Reading the interface of a minibinder for an AMP-binding enzyme

The target, an AMP-binding enzyme from Aeromonas hydrophila, or possibly one domain of it: SWGENIQPETIEQRLVDHPAVAQALVVPMPSDEWGQRPAAFIDWHGEPVPDSELAAWIRNALPGFMVPDHWLPWPDLGGNLKPSRQRLGKIAQQQTTRARQAE

The starting binder, 73 residues in three helices: MSEAEEDMAFAAESASLWEAYVKLYEKTGDPKYKKIANYLAKLTELLIKFLSVKDRKERKKLADEIDKILDKL

Predicted complex (target, then binder):
């Protein structure tokens, strides 16, 4: 089903298994057609390898739809987004209530 | 957790909530949930871009856009 076929933790674990990769975070990126494609943030032990090598590494063990479309460096610059994140928490609470009511 | 890592968590939470509202719309057919899901899709996109850019003016512009999307939710 929609969105349920991408499990970011599965992709993250496969990426971290690569010897060059120190950390990985995968975020499903929504598309205009309500699909999703993974975006991967990579932190390297040392020198990066090309995105194509990581893509092949994932494809070797996981289905093709799990191969990230976007390959991004690990961010080292945060923002002042804590108040914005707190606002999202209220929306998340509403979702929990609405999901229970729709059962 | 660093500020960058907190912002990464924010992006992941936004994507997770987007999926949840897509499922709510699929289950109920209620257009309210489709509208919320569409705003969360845009929020997720903006957060990923915010994490990717280093230019201070562009980051401020993206942060302002993020707040505007949150006002719609």
């Amino acid at each position: 089903s929609w969105g349920e076929n991408i499990q970011p933790e599965t992709i993250e674990q496969r990426l971290v298994d690569h010897p060059a990769v120190a950390q990985a975070l995968v975020v499903p990126m929504p598309s205009d057609e309500w699909g999703q494609r993974p975006a991967a943030f990579i932190d390297w032990h040392g020198e990066p390898v090309p995105d194509s090598e990581l893509a092949a590494w994932i494809r070797n063990a996981l289905p093709g739809f799990m191969v990230p479309d976007h390959w991004l460096p690990w961010p080292d610059l945060g923002g002042n987004l804590k108040p914005s994140r707190q606002r999202l928490g209220k929306i998340a609470q509403q979702q929990t209530t609405r999901a229970r009511q729709a059962e | 957790m660093s500020e960058a890592e907190e912002d990464m968590a924010f992006a992941a939470e936004s994507a997770s909530l987007w999926e949840a509202y897509v499922k709510l719309y699929e289950k109920t057919g209620d257009p309210k949930y489709k509208k919320i899901a569409n705003y969360l899709a845009k929020l997720t996109e903006l957060l990923i871009k915010f994490l990717s850019v280093k230019d201070r003016k562009e980051r401020k512009k993206l942060a302002d856009e993020i707040d505007k999307i949150l006002d719609k939710l």

The site on the target combines strand residues such as Leu25, Val27 and Phe41, loops around Trp34 and from Trp74 to Ser84, and a helical stretch from Arg85 to Ala102. The structures and binding effects here, however believable, are computed and not measured. Each candidate is compared with the template, the best design so far, and edits always refer to binder residues.

Q: Leu70, in the binder's third helix, rests against the target's Ser84 and Arg87. What does Leu70Phe do?

A: It gives a better predicted binder and becomes the template. Phe70 keeps those neighbors and also reaches the target's Leu88, so the larger ring probably covers hydrophobic surface that leucine leaves open.

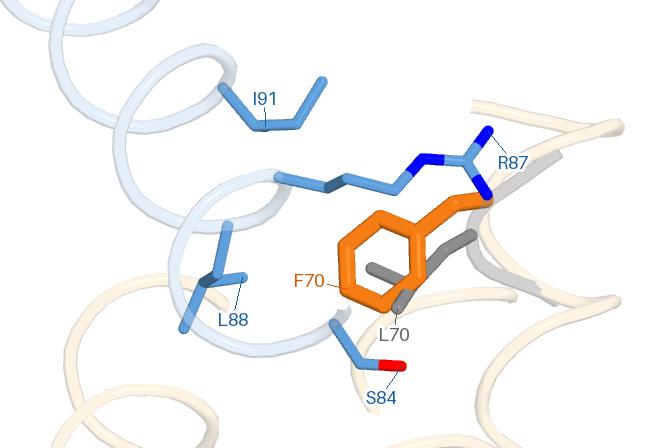
Leu70Phe beside the target's Ser84, Arg87, Leu88 and Ile91, with the old side chain gray, the new one orange and target residues blue. The close-ups each come from a single predicted structure, whose polar contacts are dashed; the description keeps to bonds found in a majority of the models.

Q: Glu19, in the first helix, only grazes the target's Gln36. How does Glu19Gln fare?

A: The calculation favors it, and the edit is kept. Gln19 hydrogen-bonds to Gln36. An amide can both donate and accept hydrogen bonds, which may suit this neutral partner better than a carboxylate does.

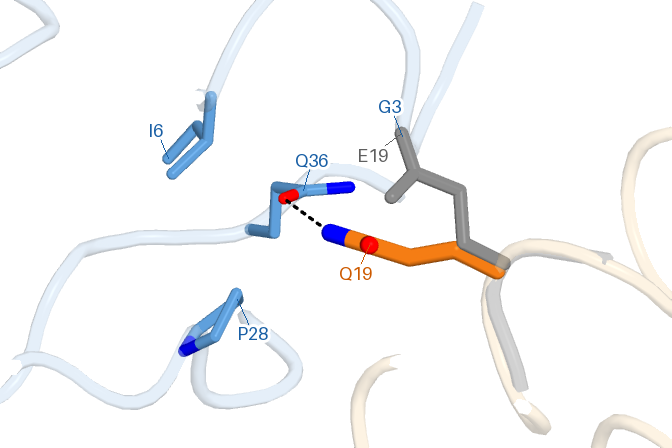
Glu19Gln near the target's Pro28 and Gln36.

Q: Next door, Trp18 lies against the target's Pro28, Met29, Pro30 and Gln36. What about Trp18Tyr?

A: This candidate is a poorer predicted binder. Tyr18 holds Pro30 and Gln36, touches Trp34 and hydrogen-bonds to the backbone of Gly35, but lets go of Pro28 and Met29. The broad indole's packing seems worth more than the new polar contact.

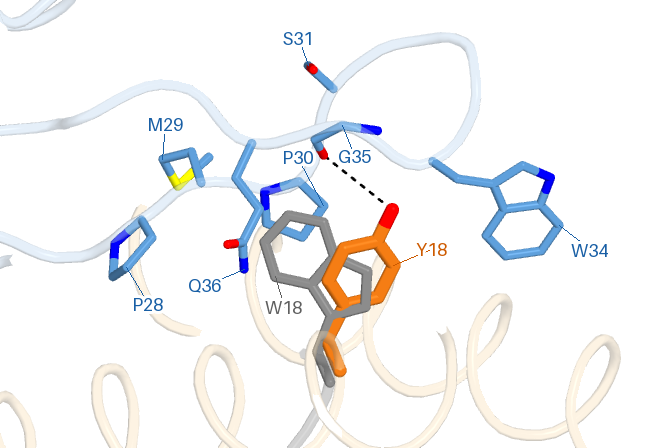
Trp18Tyr with the target's Pro28, Met29, Pro30, Trp34, Gly35 and Gln36.

Q: Met8, in the first helix, sits among the target's Leu25, Phe41, Trp74 and Pro75. Arg59, in the third, touches the target's Leu77 and hydrogen-bonds to the backbone there and at Gly78. What follows from Met8Tyr/Arg59Phe?

A: The pair is strongly disfavored by the calculation, which finds no reliable placement for the binder. Tyrosine may crowd the hydrophobic pocket, and phenylalanine cannot make arginine's hydrogen bonds. Either could be responsible.

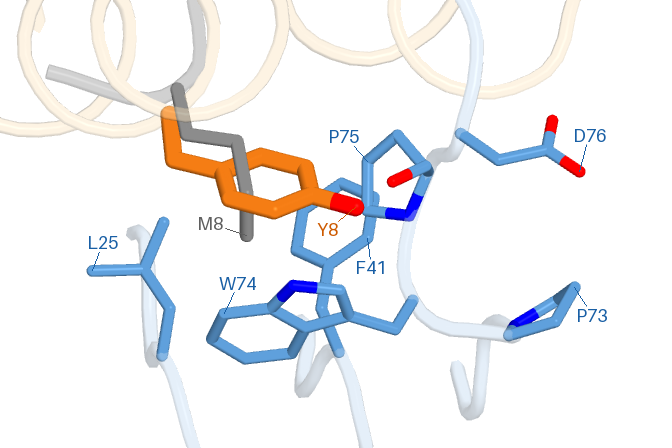
Met8Tyr, drawn on the template's pose, among the target's Leu25, Phe41, Trp74 and Pro75.

Q: Phe10, in the first helix, contacts the target's Leu81, Ser84, Arg85 and Leu88. What does the hydroxyl of Phe10Tyr change?

A: Predicted binding is about the same, so the template stays. Tyr10 keeps the packing and adds hydrogen bonding to Ser84, while the binder's Asp67 loses its links to Ser84 and Arg87. Gain and loss may cancel.

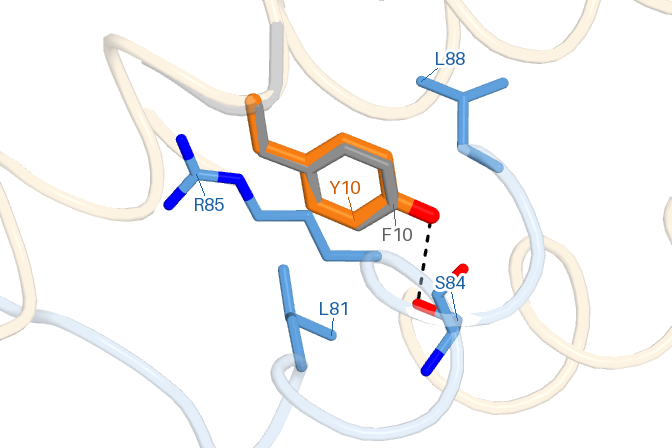
Phe10Tyr with the target's Leu81, Ser84, Arg85 and Leu88.

Q: In the first helix, Glu3 touches the target's Gly78, and Ala15 its Pro28. How does Glu3Ile/Ala15Leu turn out?

A: It is a far poorer predicted binder, with no trustworthy model of the complex. Leucine may not fit where alanine meets the proline, but the loss of charge at position 3 could matter too.

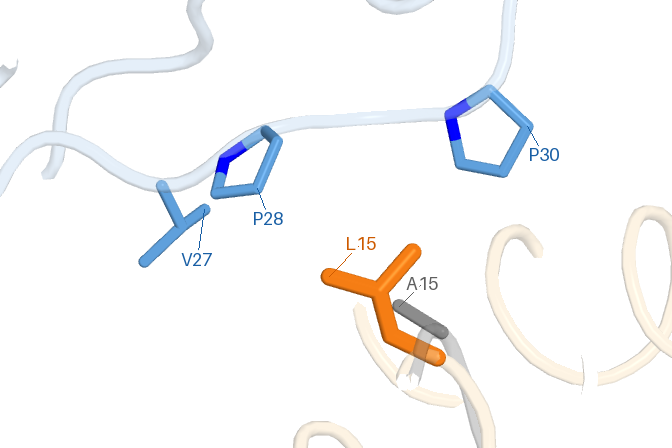
Ala15Leu beside the target's Val27, Pro28 and Pro30.

Q: Asp67, in the third helix, hydrogen-bonds to the target's Ser84 and forms a salt bridge with its Arg87. What happens with Asp67Ala?

A: The calculation disfavors it heavily, and the binder's position becomes uncertain. Alanine can make neither side-chain interaction, which suggests that the carboxylate helps anchor this helix. Yet Phe10Tyr loses those links at no net cost, so they may not be the whole explanation.

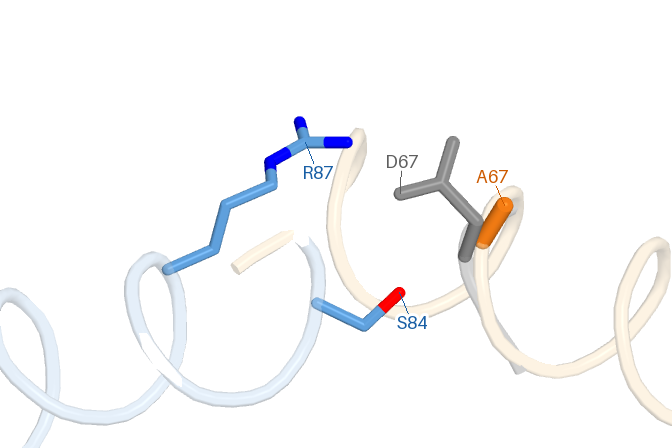
Asp67Ala, drawn on the template's pose, with the target's Ser84 and Arg87.

Q: Ala4, early in the first helix, lies against the target's Pro75 and Asp76, while Phe70 now spans its Ser84, Arg87, Leu88 and Ile91. Where does Ala4Glu/Phe70Val lead?

A: To a much poorer predicted binder, whose docking cannot be modelled with confidence. Glutamate would put negative charge near Asp76, and valine has less reach than phenylalanine. Both are plausible costs, and this candidate cannot separate them.

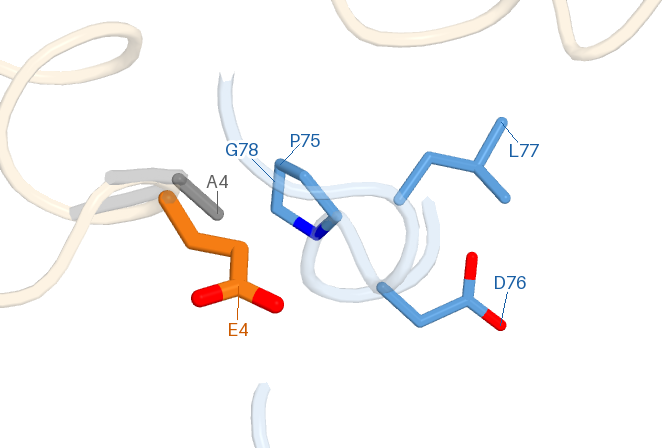
Ala4Glu with the target's Pro75, Asp76, Leu77 and Gly78.

Q: Met8 occupies its pocket by the target's Phe41 and Trp74, and Glu45, in the second helix, touches the target's Pro30. What comes of Met8Ile/Glu45Ile?

A: A better predicted binder, and both edits enter the template. Ile8 keeps methionine's neighbors, and Ile45 contacts Met29 as well as Pro30. The binder's Glu3 also gains a salt bridge to the target's Lys82 and a hydrogen bond to its Gly79 backbone. Replacing a charge with hydrocarbon plausibly suits the greasy Met29 patch, though neither edit can be credited alone.

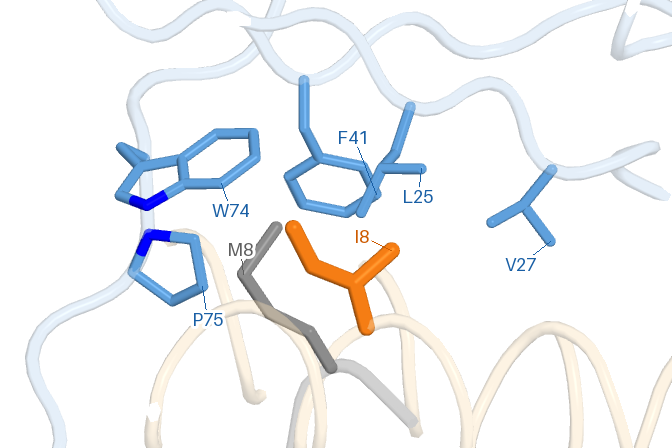
Met8Ile among the target's Leu25, Val27, Phe41, Trp74 and Pro75.

Q: Leu17, in the first helix, nestles against the target's Leu88, Ile91, Ala92 and Gln95. What is the effect of Leu17Tyr?

A: The edit is disfavored by the calculation. Tyr17 retains Leu88 and Ala92 but loses Ile91 and Gln95, and the binder's Glu3 parts from Lys82. A long, flat ring apparently fits this helical surface less well than branched leucine.

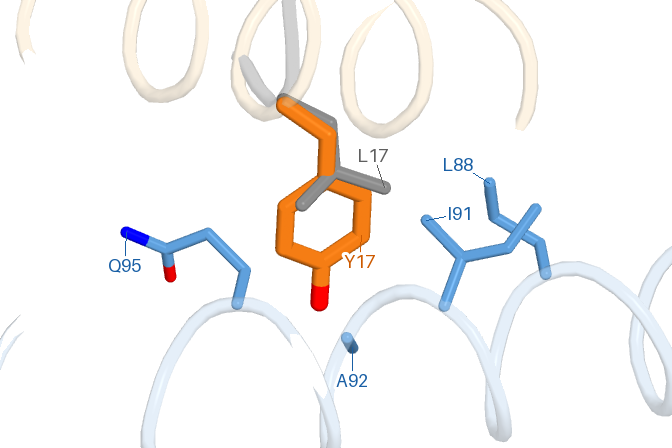
Leu17Tyr against the target's Leu88, Ile91, Ala92 and Gln95.

Q: In the second helix, Lys34 leans on the target's Trp34, and Ile48 on its Val27 and Met29. How about Lys34Tyr/Ile48Phe?

A: This is a far poorer predicted binder. Both new residues keep the old partners, and Phe48 adds Phe41, although the binder's Glu3 loses Gly79 and Lys82. Extra bulk may shift the binder, but the contacts do not account well for so large a drop.

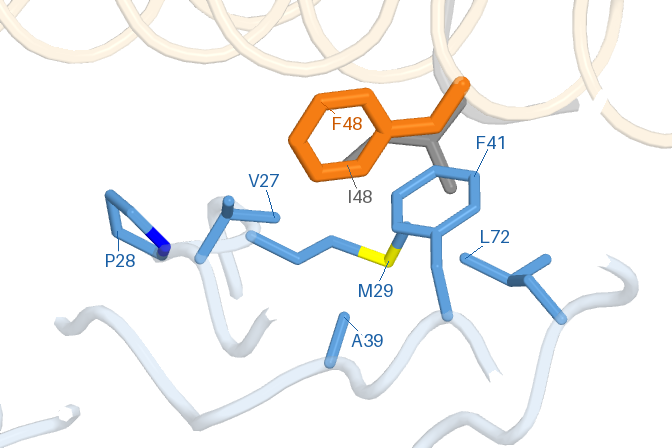
Ile48Phe near the target's Val27, Met29 and Phe41.

Q: Glu13, in the first helix, touches the target's Leu88. Leu51, in the second, meets its Phe41, Pro75 and Leu77. What does Glu13Trp/Leu51Met bring?

A: The calculation strongly disfavors it and yields no dependable binding arrangement. Tryptophan may be too bulky, or flexible methionine may fill leucine's place poorly. The cause remains open.

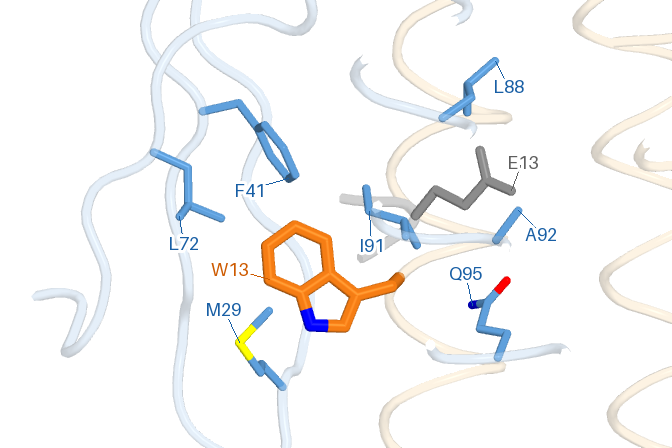
Glu13Trp with target residues including Leu88, Ile91, Ala92 and Gln95.

Q: Leu24, late in the first helix, contacts the target's Arg98 and Ala99. How does Leu24Val compare?

A: It makes a poorer predicted binder. Val24 merely brushes Ala99 and Ala102, and no longer reaches Arg98. Valine is probably too short for this gap, and it is also less at home in a helix.

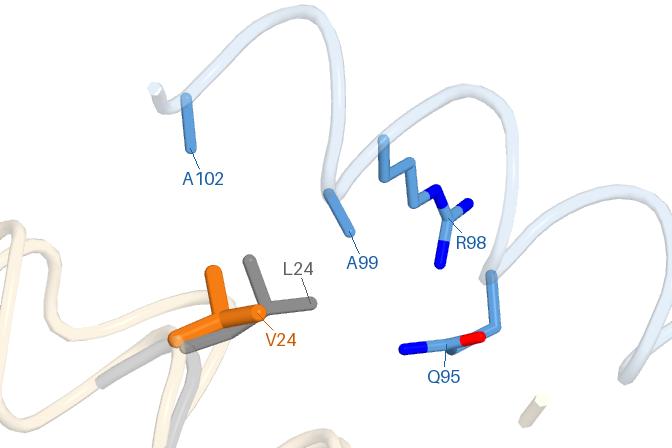
Leu24Val facing the target's Gln95, Arg98, Ala99 and Ala102.

Q: Lys27, in the first helix, touches the target's Ala102 and hydrogen-bonds to its backbone. Phe70 lies on the target's Arg87, Leu88 and Ile91. What do we get from Lys27Tyr/Phe70Ser?

A: The calculation disfavors the pair. Tyr27 reproduces lysine's contacts, whereas Ser70 keeps only Arg87. Lost hydrophobic packing is the likelier cause and agrees with the other results at position 70, though the serine is not tested alone.

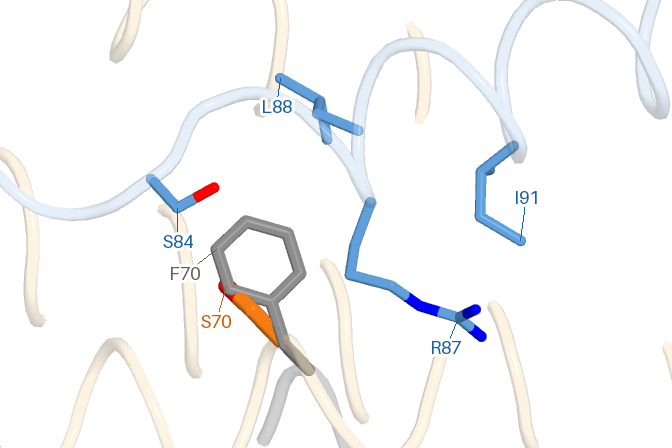
Phe70Ser with the target's Ser84, Arg87, Leu88 and Ile91.

Q: Glu5, in the first helix, rests on the target's Leu25 and Trp74. What does Glu5Val do?

A: It leaves predicted binding essentially unchanged and is not adopted. Val5 touches the same residues, which suggests that this position offers some packing and makes little use of the charge.

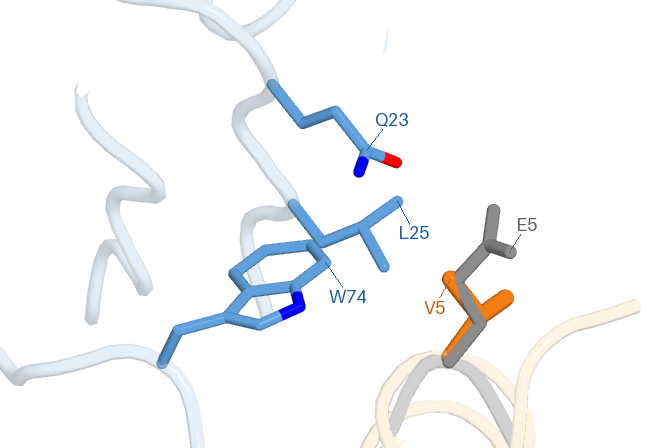
Glu5Val beside the target's Gln23, Leu25 and Trp74.

Q: In the first helix, Asp7 touches the target's Leu77 and forms salt bridges with its Lys82 and Arg85, while Glu13 contacts its Leu88. What is the result of Asp7Tyr/Glu13Tyr?

A: The candidate is a poorer predicted binder. Tyr7 spreads over Leu77, Lys82, Pro83, Arg85 and Leu88 and hydrogen-bonds to the Pro83 backbone. Tyr13 moves to Ala92 and hydrogen-bonds to Thr96. These gains may not repay the loss of Asp7's salt bridges, even with the binder's Glu6 now pairing with Arg85, but either edit could contribute.

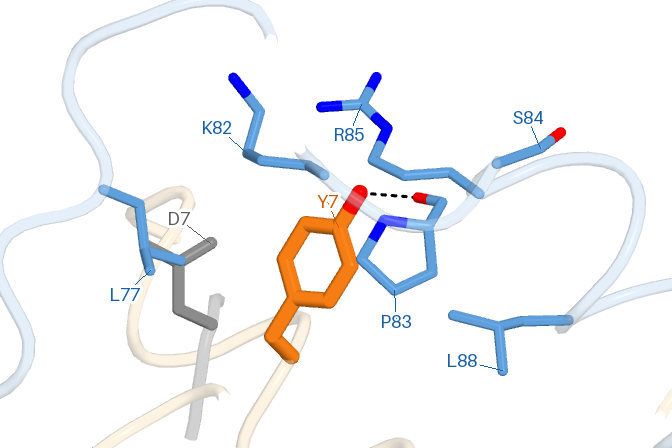
Asp7Tyr with the target's Leu77, Lys82, Pro83, Ser84, Arg85 and Leu88.

The best design overall carries Met8Ile/Glu19Gln/Glu45Ile/Leu70Phe. It is a far better predicted binder than the start, and its interface is modelled with confidence.

Its sequence: MSEAEEDIAFAAESASLWQAYVKLYEKTGDPKYKKIANYLAKLTILLIKFLSVKDRKERKKLADEIDKIFDKL

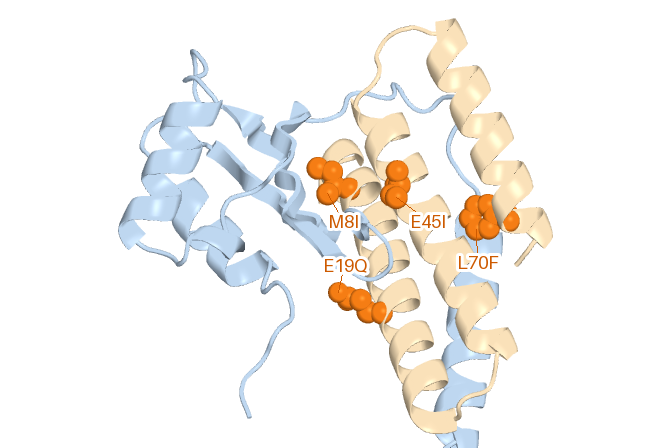
The final complex, with the target pale blue, the binder pale orange and the side chains that differ from the start as orange spheres.

What does this target want from a binder? Along the target's helix, the predictions favor hydrophobic side chains of fitting size: phenylalanine at binder position 70 over Leu88 and Ile91, and leucine at 17 and 24. Around the target's Pro28 to Pro30 they favor tryptophan at 18, with neutral glutamine at 19 facing Gln36. Isoleucines at 8 and 45 are favored as a pair, covering the Phe41 pocket and the Met29 patch. Acidic residues suit the target's basic ones, most clearly Asp67 near Arg87, and more tentatively Asp7 and Glu3 near Lys82. Positions 5 and 10 tolerate the substitutions tried.

The predictions argue against shortening Leu24, trimming Asp67 to alanine, or putting tyrosine at 17 or 18. Small residues at 70, and bulkier ones at 4, 8, 13, 15 and 48, are suspect only from paired edits. Throughout, the calculation appears to favor matching shape and charge over simply adding contacts.